Side-chain edits at a nanobody interface with a VapC ribonuclease

The target was a PIN domain ribonuclease of the VapC toxin family, from Burkholderiales. The site addressed by the binder, a 116-residue nanobody, was a largely nonpolar surface formed by helices and neighbouring strands and loops.

Target sequence: MEPAVSLFLDACTLIYRFEGAAPFRTAAVDLLAQLTAPQASAELLVSRLSVLECRVKPLREGNAALLKRYDDFFAAVRIVELSAVVVDAATQLRARYGLKTPDALQAACAFAASERPVFVTADAGFTKVAGLDVRLISQV

Starting nanobody: QLQLVESGGGLVQAGGSLRLSCTASGSAAVMGWFRQGPGKEREFVAVIDLLLGGIYYVDSVKGRFTISRDNAKNTLYLQMNSLKSEDTAVYYCAAKKTFIPYYDYWGKGTRVTVSS

Predicted structure:
Amino acid sequence: MEPAVSLFLDACTLIYRFEGAAPFRTAAVDLLAQLTAPQASAELLVSRLSVLECRVKPLREGNAALLKRYDDFFAAVRIVELSAVVVDAATQLRARYGLKTPDALQAACAFAASERPVFVTADAGFTKVAGLDVRLISQV
Amino acid sequence: QLQLVESGGGLVQAGGSLRLSCTASGSAAVMGWFRQGPGKEREFVAVIDLLLGGIYYVDSVKGRFTISRDNAKNTLYLQMNSLKSEDTAVYYCAAKKTFIPYYDYWGKGTRVTVSS
Repeated sequence: MEPAVSLFLDACTLIYRFEGAAPFRTAAVDLLAQLTAPQASAELLVSRLSVLECRVKPLREGNAALLKRYDDFFAAVRIVELSAVVVDAATQLRARYGLKTPDALQAACAFAASERPVFVTADAGFTKVAGLDVRLISQV
Repeated sequence: QLQLVESGGGLVQAGGSLRLSCTASGSAAVMGWFRQGPGKEREFVAVIDLLLGGIYYVDSVKGRFTISRDNAKNTLYLQMNSLKSEDTAVYYCAAKKTFIPYYDYWGKGTRVTVSS
């Protein structure tokens, strides 16, 4: 029974990591390297919504190389589906915290996957959500 | 399902160099080298994150060891320079196919002995 950290990455984190310009890409690389160091014992998770959001631009632009990079990454992480339970939780989060619908879905997926999710994002708006251990990109 | 085969171990004098190789039968998200010295627990040596990027070394080998990958041959390398007697160990190649908290694929190991 070893403690595992559930690292939930939202779409902006992935976009910064794979497409971002400096300094945003560098900040994402540095934070993810800290959180995924060998001693951290981490599992990576994303929502199915992030699969949608990351793939739109490379599909529109015909960027097959970027599509492959995303698809390789998504094949290596746990994907949390947008189930009815997740949508119900997102409704409550949106009502309570005023999150926009995509953000509420991201937070709801994180809670569905773990009791104490570590939530990696560039959006400080998540810091108001109780029970979410928010780690912000671009704070460097 | 993912098989890892190490090679390149042997006997070497202190101050010498050795290069370990690990050939993988398929793709992985993270690969690395671990070692277990006589009477010691297995420890992390060097790790490379093949999807997110990132290269990590245990402090005791930083500046002396270099991890690298030959993408075409699906082969991971550990270049070990300035070897010390405390580097004597069985070196294991390890991998994760997905970002889980444990390495679930291990080679059988290759022995490195550093003589004074």

All structures, and every rise, fall or lack of change in binding, were estimated by computation and not measured. Residues are numbered sequentially along each chain, not by an antibody convention.

In the starting model, nanobody L51 and L52 lay against the target's helices, while F44 and Y56 covered target P38. Nanobody T98, F99 and P101 met target A76, L44 and A4, among others. Each trial edited the best design so far, called the incumbent, and was compared with it.

The first trial made the edit L51->K, at a leucine that rested against target D72. Computed binding went down sharply, and the variant could not be placed with confidence. Although lysine might have paired with the aspartate, the position appeared to prefer a nonpolar side chain.

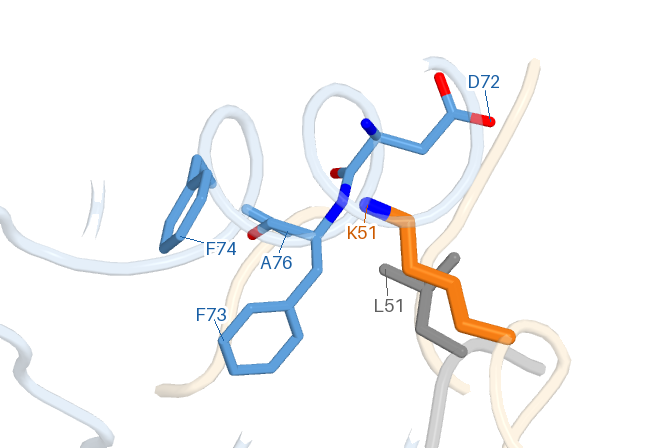
L51->K overlaid on the incumbent's pose, with the old side chain gray, the new one orange and target D72, F73, F74 and A76 blue. Each close-up shows one of several predicted models, with close polar atoms joined by dashes; the discussion ignores those that don't recur across predictions.

Trial 2, Y102->H, replaced a tyrosine with no consistent target contact. Computed binding went up, and the variant became the incumbent. The histidine lay against target M1, suggesting that the smaller ring fitted better beside the target's N terminus.

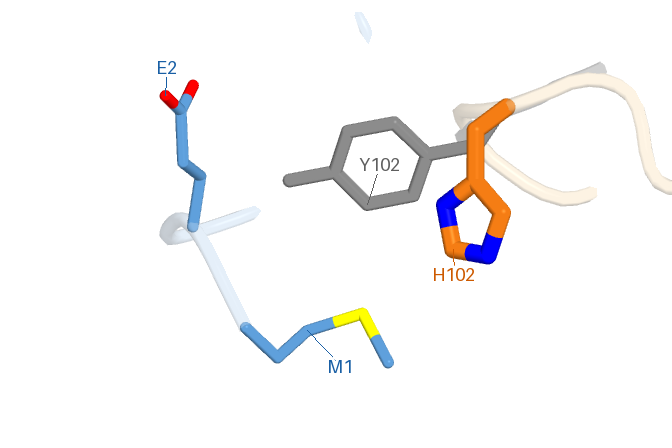
Y102->H beside target M1 and E2.

In trial 3, I100->W altered a residue that only grazed target A42 and E43. A large fall in computed binding followed. The tryptophan reached target M1, P3 and E43, but nanobody F99 lost its backbone hydrogen bond with target L44, and P101 left target A4 and A42. The bulky ring probably levered the loop out of position.

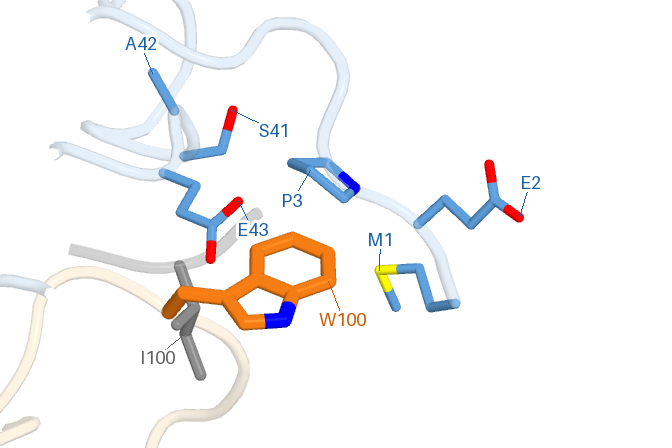
I100->W among target M1 to P3 and S41 to E43.

Trial 4 tested L52->I, where the leucine touched target F18 and F73 and its backbone hydrogen-bonded to target R17. Computed binding dropped steeply, and no reliable pose emerged. Since the two side chains are equal in size and both nonpolar, the likely cause was shape: isoleucine branches closer to the backbone.

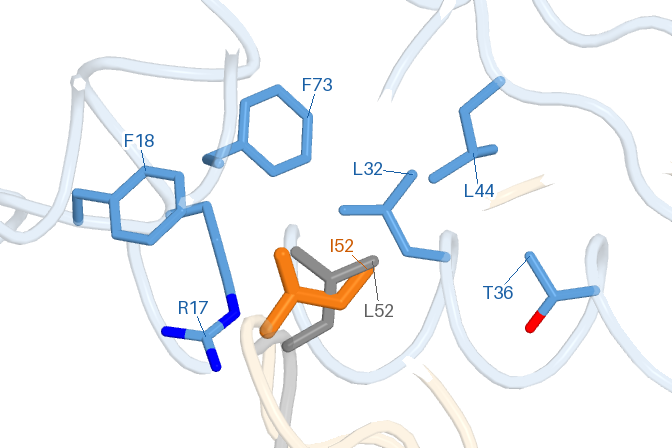
L52->I with target R17, F18, L32, T36, L44 and F73.

Trial 5 introduced F99->Y. The phenylalanine sat among target L44, F73, A76 and V77, with backbone-to-backbone hydrogen bonds to L44 and A76. Computed binding rose, and the edit was carried forward. Tyrosine kept all these contacts, while nanobody L51 gained target F73 and P101 lost target A42. The hydroxyl had no identified partner, so the benefit may have come from a subtle resettling of the interface.

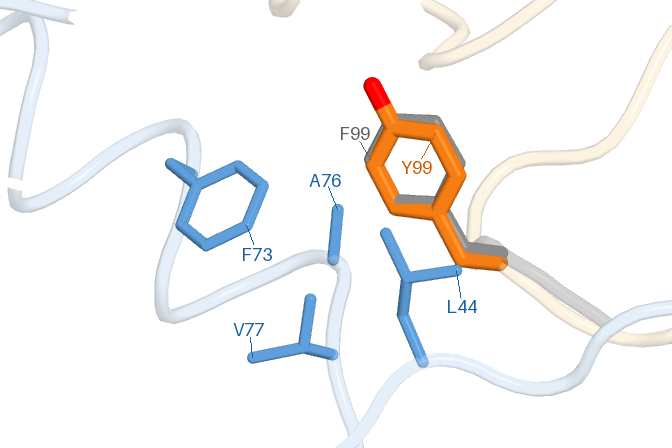
F99->Y against target L44, F73, A76 and V77.

Trial 6 applied I100->R to the isoleucine that brushed target A42 and E43. Computed binding was essentially unchanged, and the incumbent stood. Arginine made the same marginal contacts, presumably because its flexible chain could bend aside where tryptophan's rigid ring could not.

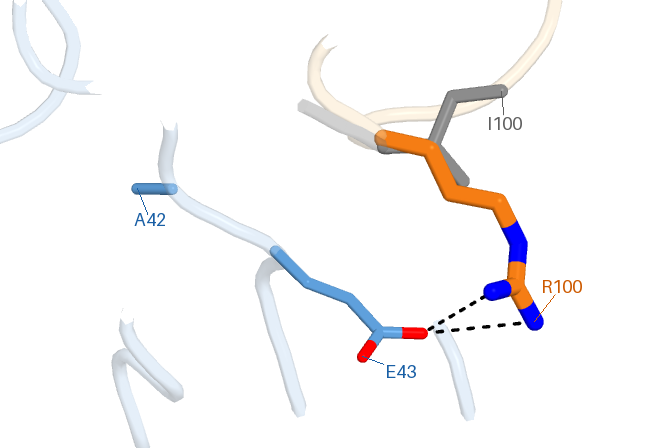
I100->R near target A42 and E43.

In trial 7, G53->D added a side chain where glycine had lightly touched target R17. Computed binding stayed about level, so glycine was retained. The aspartate formed salt bridges with target R17 and R69, and nanobody P101 gained target E43, but Y56 lost a hydrogen bond to the backbone of target A33. That loss, or the cost of stripping water from the charges, may have offset the gains.

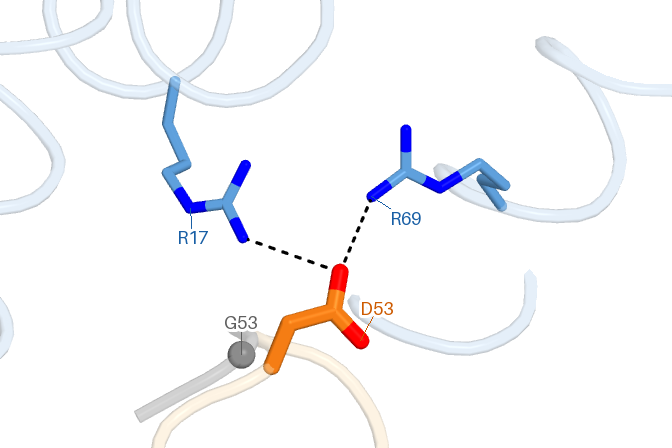
G53->D with target R17 and R69.

Trial 8, Y99->L, exchanged the ring lying on target L44, F73, A76 and V77 for an aliphatic group. This sent computed binding far down and left no dependable model of the complex. Phenylalanine and tyrosine had both been accommodated, so the site seemed to need a broad aromatic surface as well as hydrophobicity.

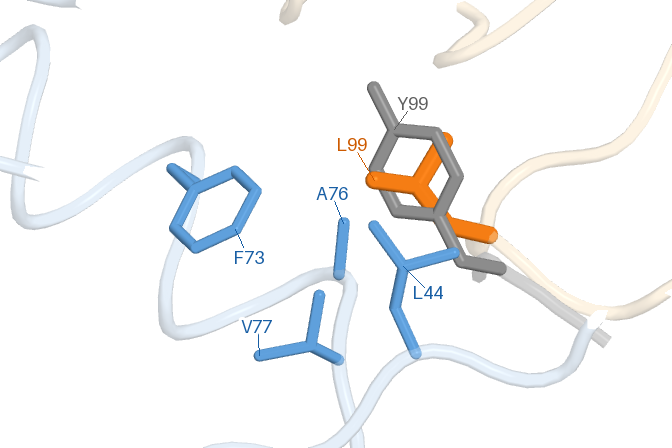
Y99->L among target L44, F73, A76 and V77.

Trial 9 made Y56->H. The tyrosine covered target A33, A37 and P38 and hydrogen-bonded to T36 and the A33 backbone. Computed binding hardly moved, and the edit was not kept. Histidine preserved everything except the bond to T36, which therefore appeared to contribute little.

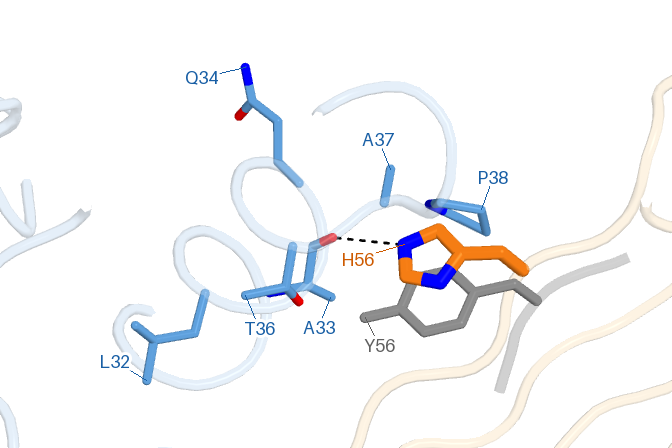
Y56->H alongside target A33, T36, A37 and P38.

Trial 10 combined K97->W and P101->Y. The lysine skimmed target A76, and the proline rested on target A4 and S41. Together the edits lowered computed binding greatly. W97 remained peripheral, Y101 kept only S41, and nanobody Y99 lost its backbone bond with target L44. As in trial 3, added bulk may have distorted the loop, although neither edit could be blamed alone.

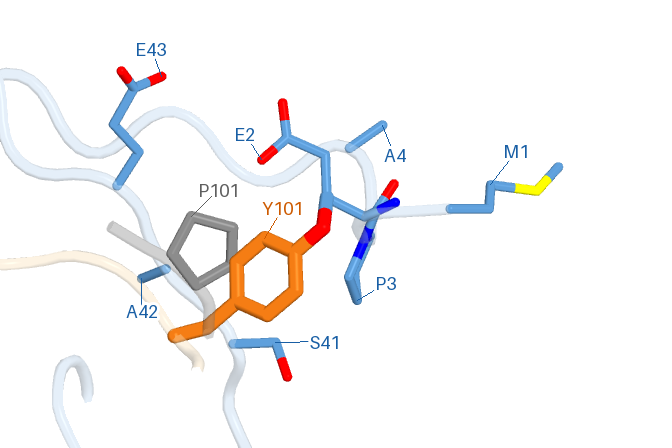
P101->Y with target M1 to A4 and S41 to E43.

In trial 11, D49->E lengthened an aspartate that scarcely reached target T36. Computed binding went down by a wide margin. The glutamate hydrogen-bonded to T36, and nanobody P101 gained target E43, so the contacts did not explain the loss.

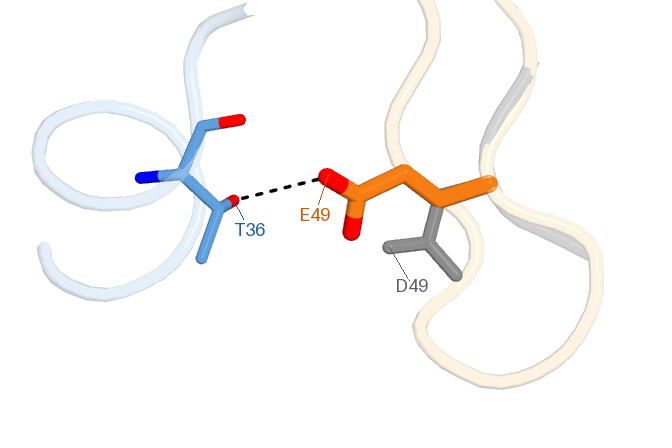
D49->E beside target T36.

Trial 12 tested L52->Q, again at the leucine contacting target R17, F18 and F73. The drop in computed binding was large, and the pose became uncertain. A polar amide was probably a poor partner for two phenyl rings. Taken with the isoleucine result, this suggested that both leucine's shape and its nonpolar character mattered.

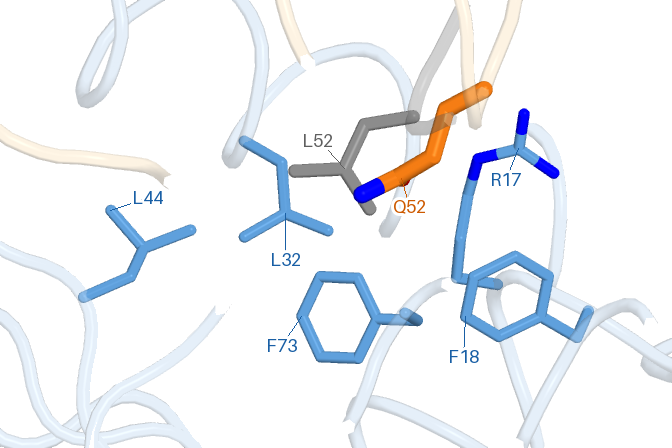
L52->Q overlaid on the incumbent's pose, with target R17, F18, L32, L44 and F73.

Trial 13 paired L51->G with Y99->W. The leucine touched target D72 and F73, and the tyrosine lay on target L44, F73, A76 and V77. Computed binding fell heavily, with no trustworthy placement of the nanobody. Lost packing at position 51, crowding at 99, or both could have been responsible.

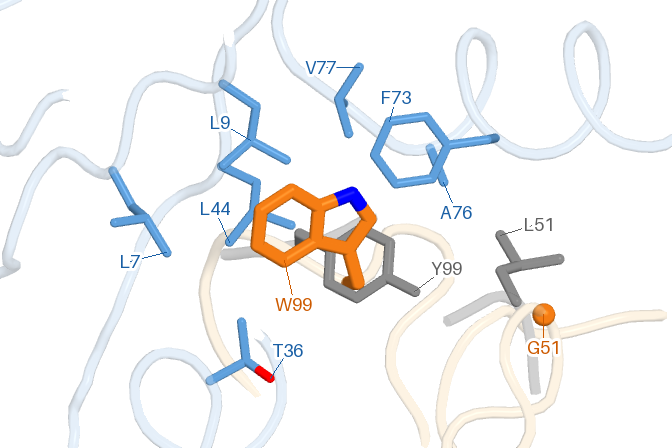
Y99->W and L51->G overlaid on the incumbent's pose, with target L7, L9, T36, L44, F73, A76 and V77.

Trial 14 joined D49->W, at the aspartate just within reach of target T36, to Y99->A, at the same tyrosine. Computed binding went far down, and no convincing complex was predicted. Removal of the ring was a plausible cause, given trial 8, but position 49 had also proved sensitive, and the effects could not be separated.

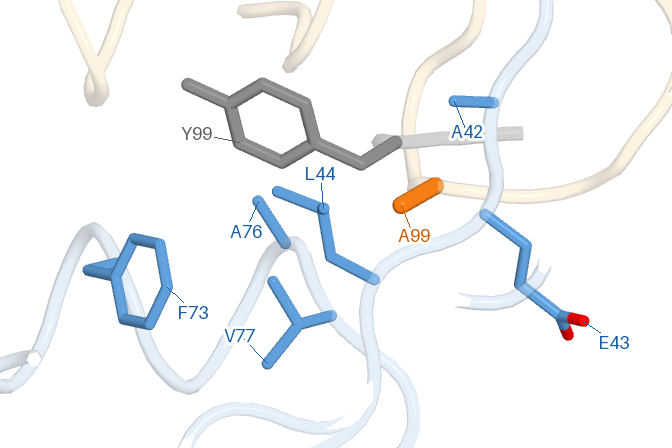
Y99->A with target A42, E43, L44, F73, A76 and V77.

Trial 15 made T98->R and Y103->F. The threonine leaned on target A76, whereas the tyrosine had no persistent target partner. Computed binding went up, and both edits entered the incumbent. R98 still lay on A76 with no salt bridge evident, and F103 made no lasting contact. The contacts thus left the gain unexplained, and neither edit could be credited alone.

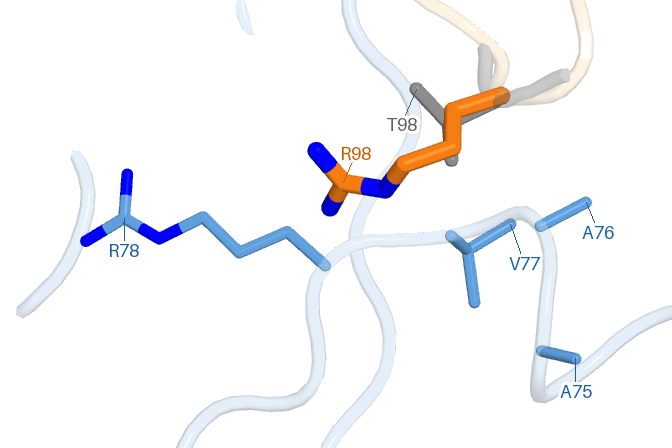
T98->R beside target A75, A76, V77 and R78.

This variant, carrying T98->R, F99->Y, Y102->H and Y103->F, was the best overall. Its interface was confidently predicted, and its computed binding stood far above that of the start.

Final nanobody: QLQLVESGGGLVQAGGSLRLSCTASGSAAVMGWFRQGPGKEREFVAVIDLLLGGIYYVDSVKGRFTISRDNAKNTLYLQMNSLKSEDTAVYYCAAKKRYIPHFDYWGKGTRVTVSS

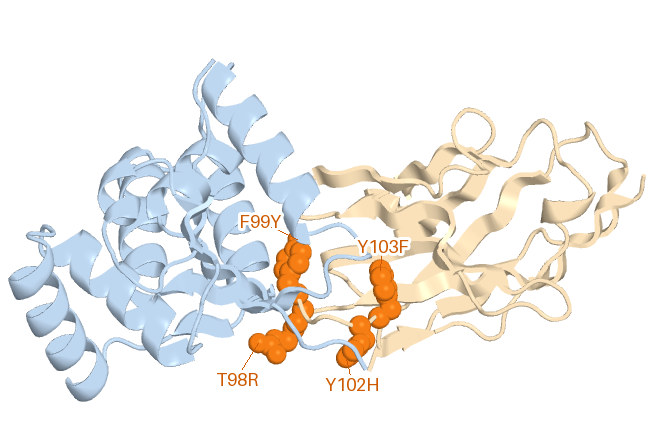
The final complex, with the target pale blue, the nanobody pale orange and side chains differing from the start as orange spheres.

Overall, the predictions favored closely fitted packing around target F73. Nanobody position 99 called for an aromatic ring, preferably tyrosine, with its backbone bonded to target L44 and A76. Leucine was preferred at 51, against target D72 and F73, and at 52, against target F18 and F73. A second patch, around target P38, was covered by nanobody F44, V47 and a ring at 56, where tyrosine and histidine served about equally. At the margins, the predictions favored histidine at 102 and the combination of R98 and F103.

They disfavored lysine at nanobody position 51, altered branching or polarity at 52, loss of the ring at 99, a longer acid at 49, and bulky edits near 99 that cost its backbone bond with target L44. Added salt bridges or hydrogen bonds were not in themselves enough to raise computed binding.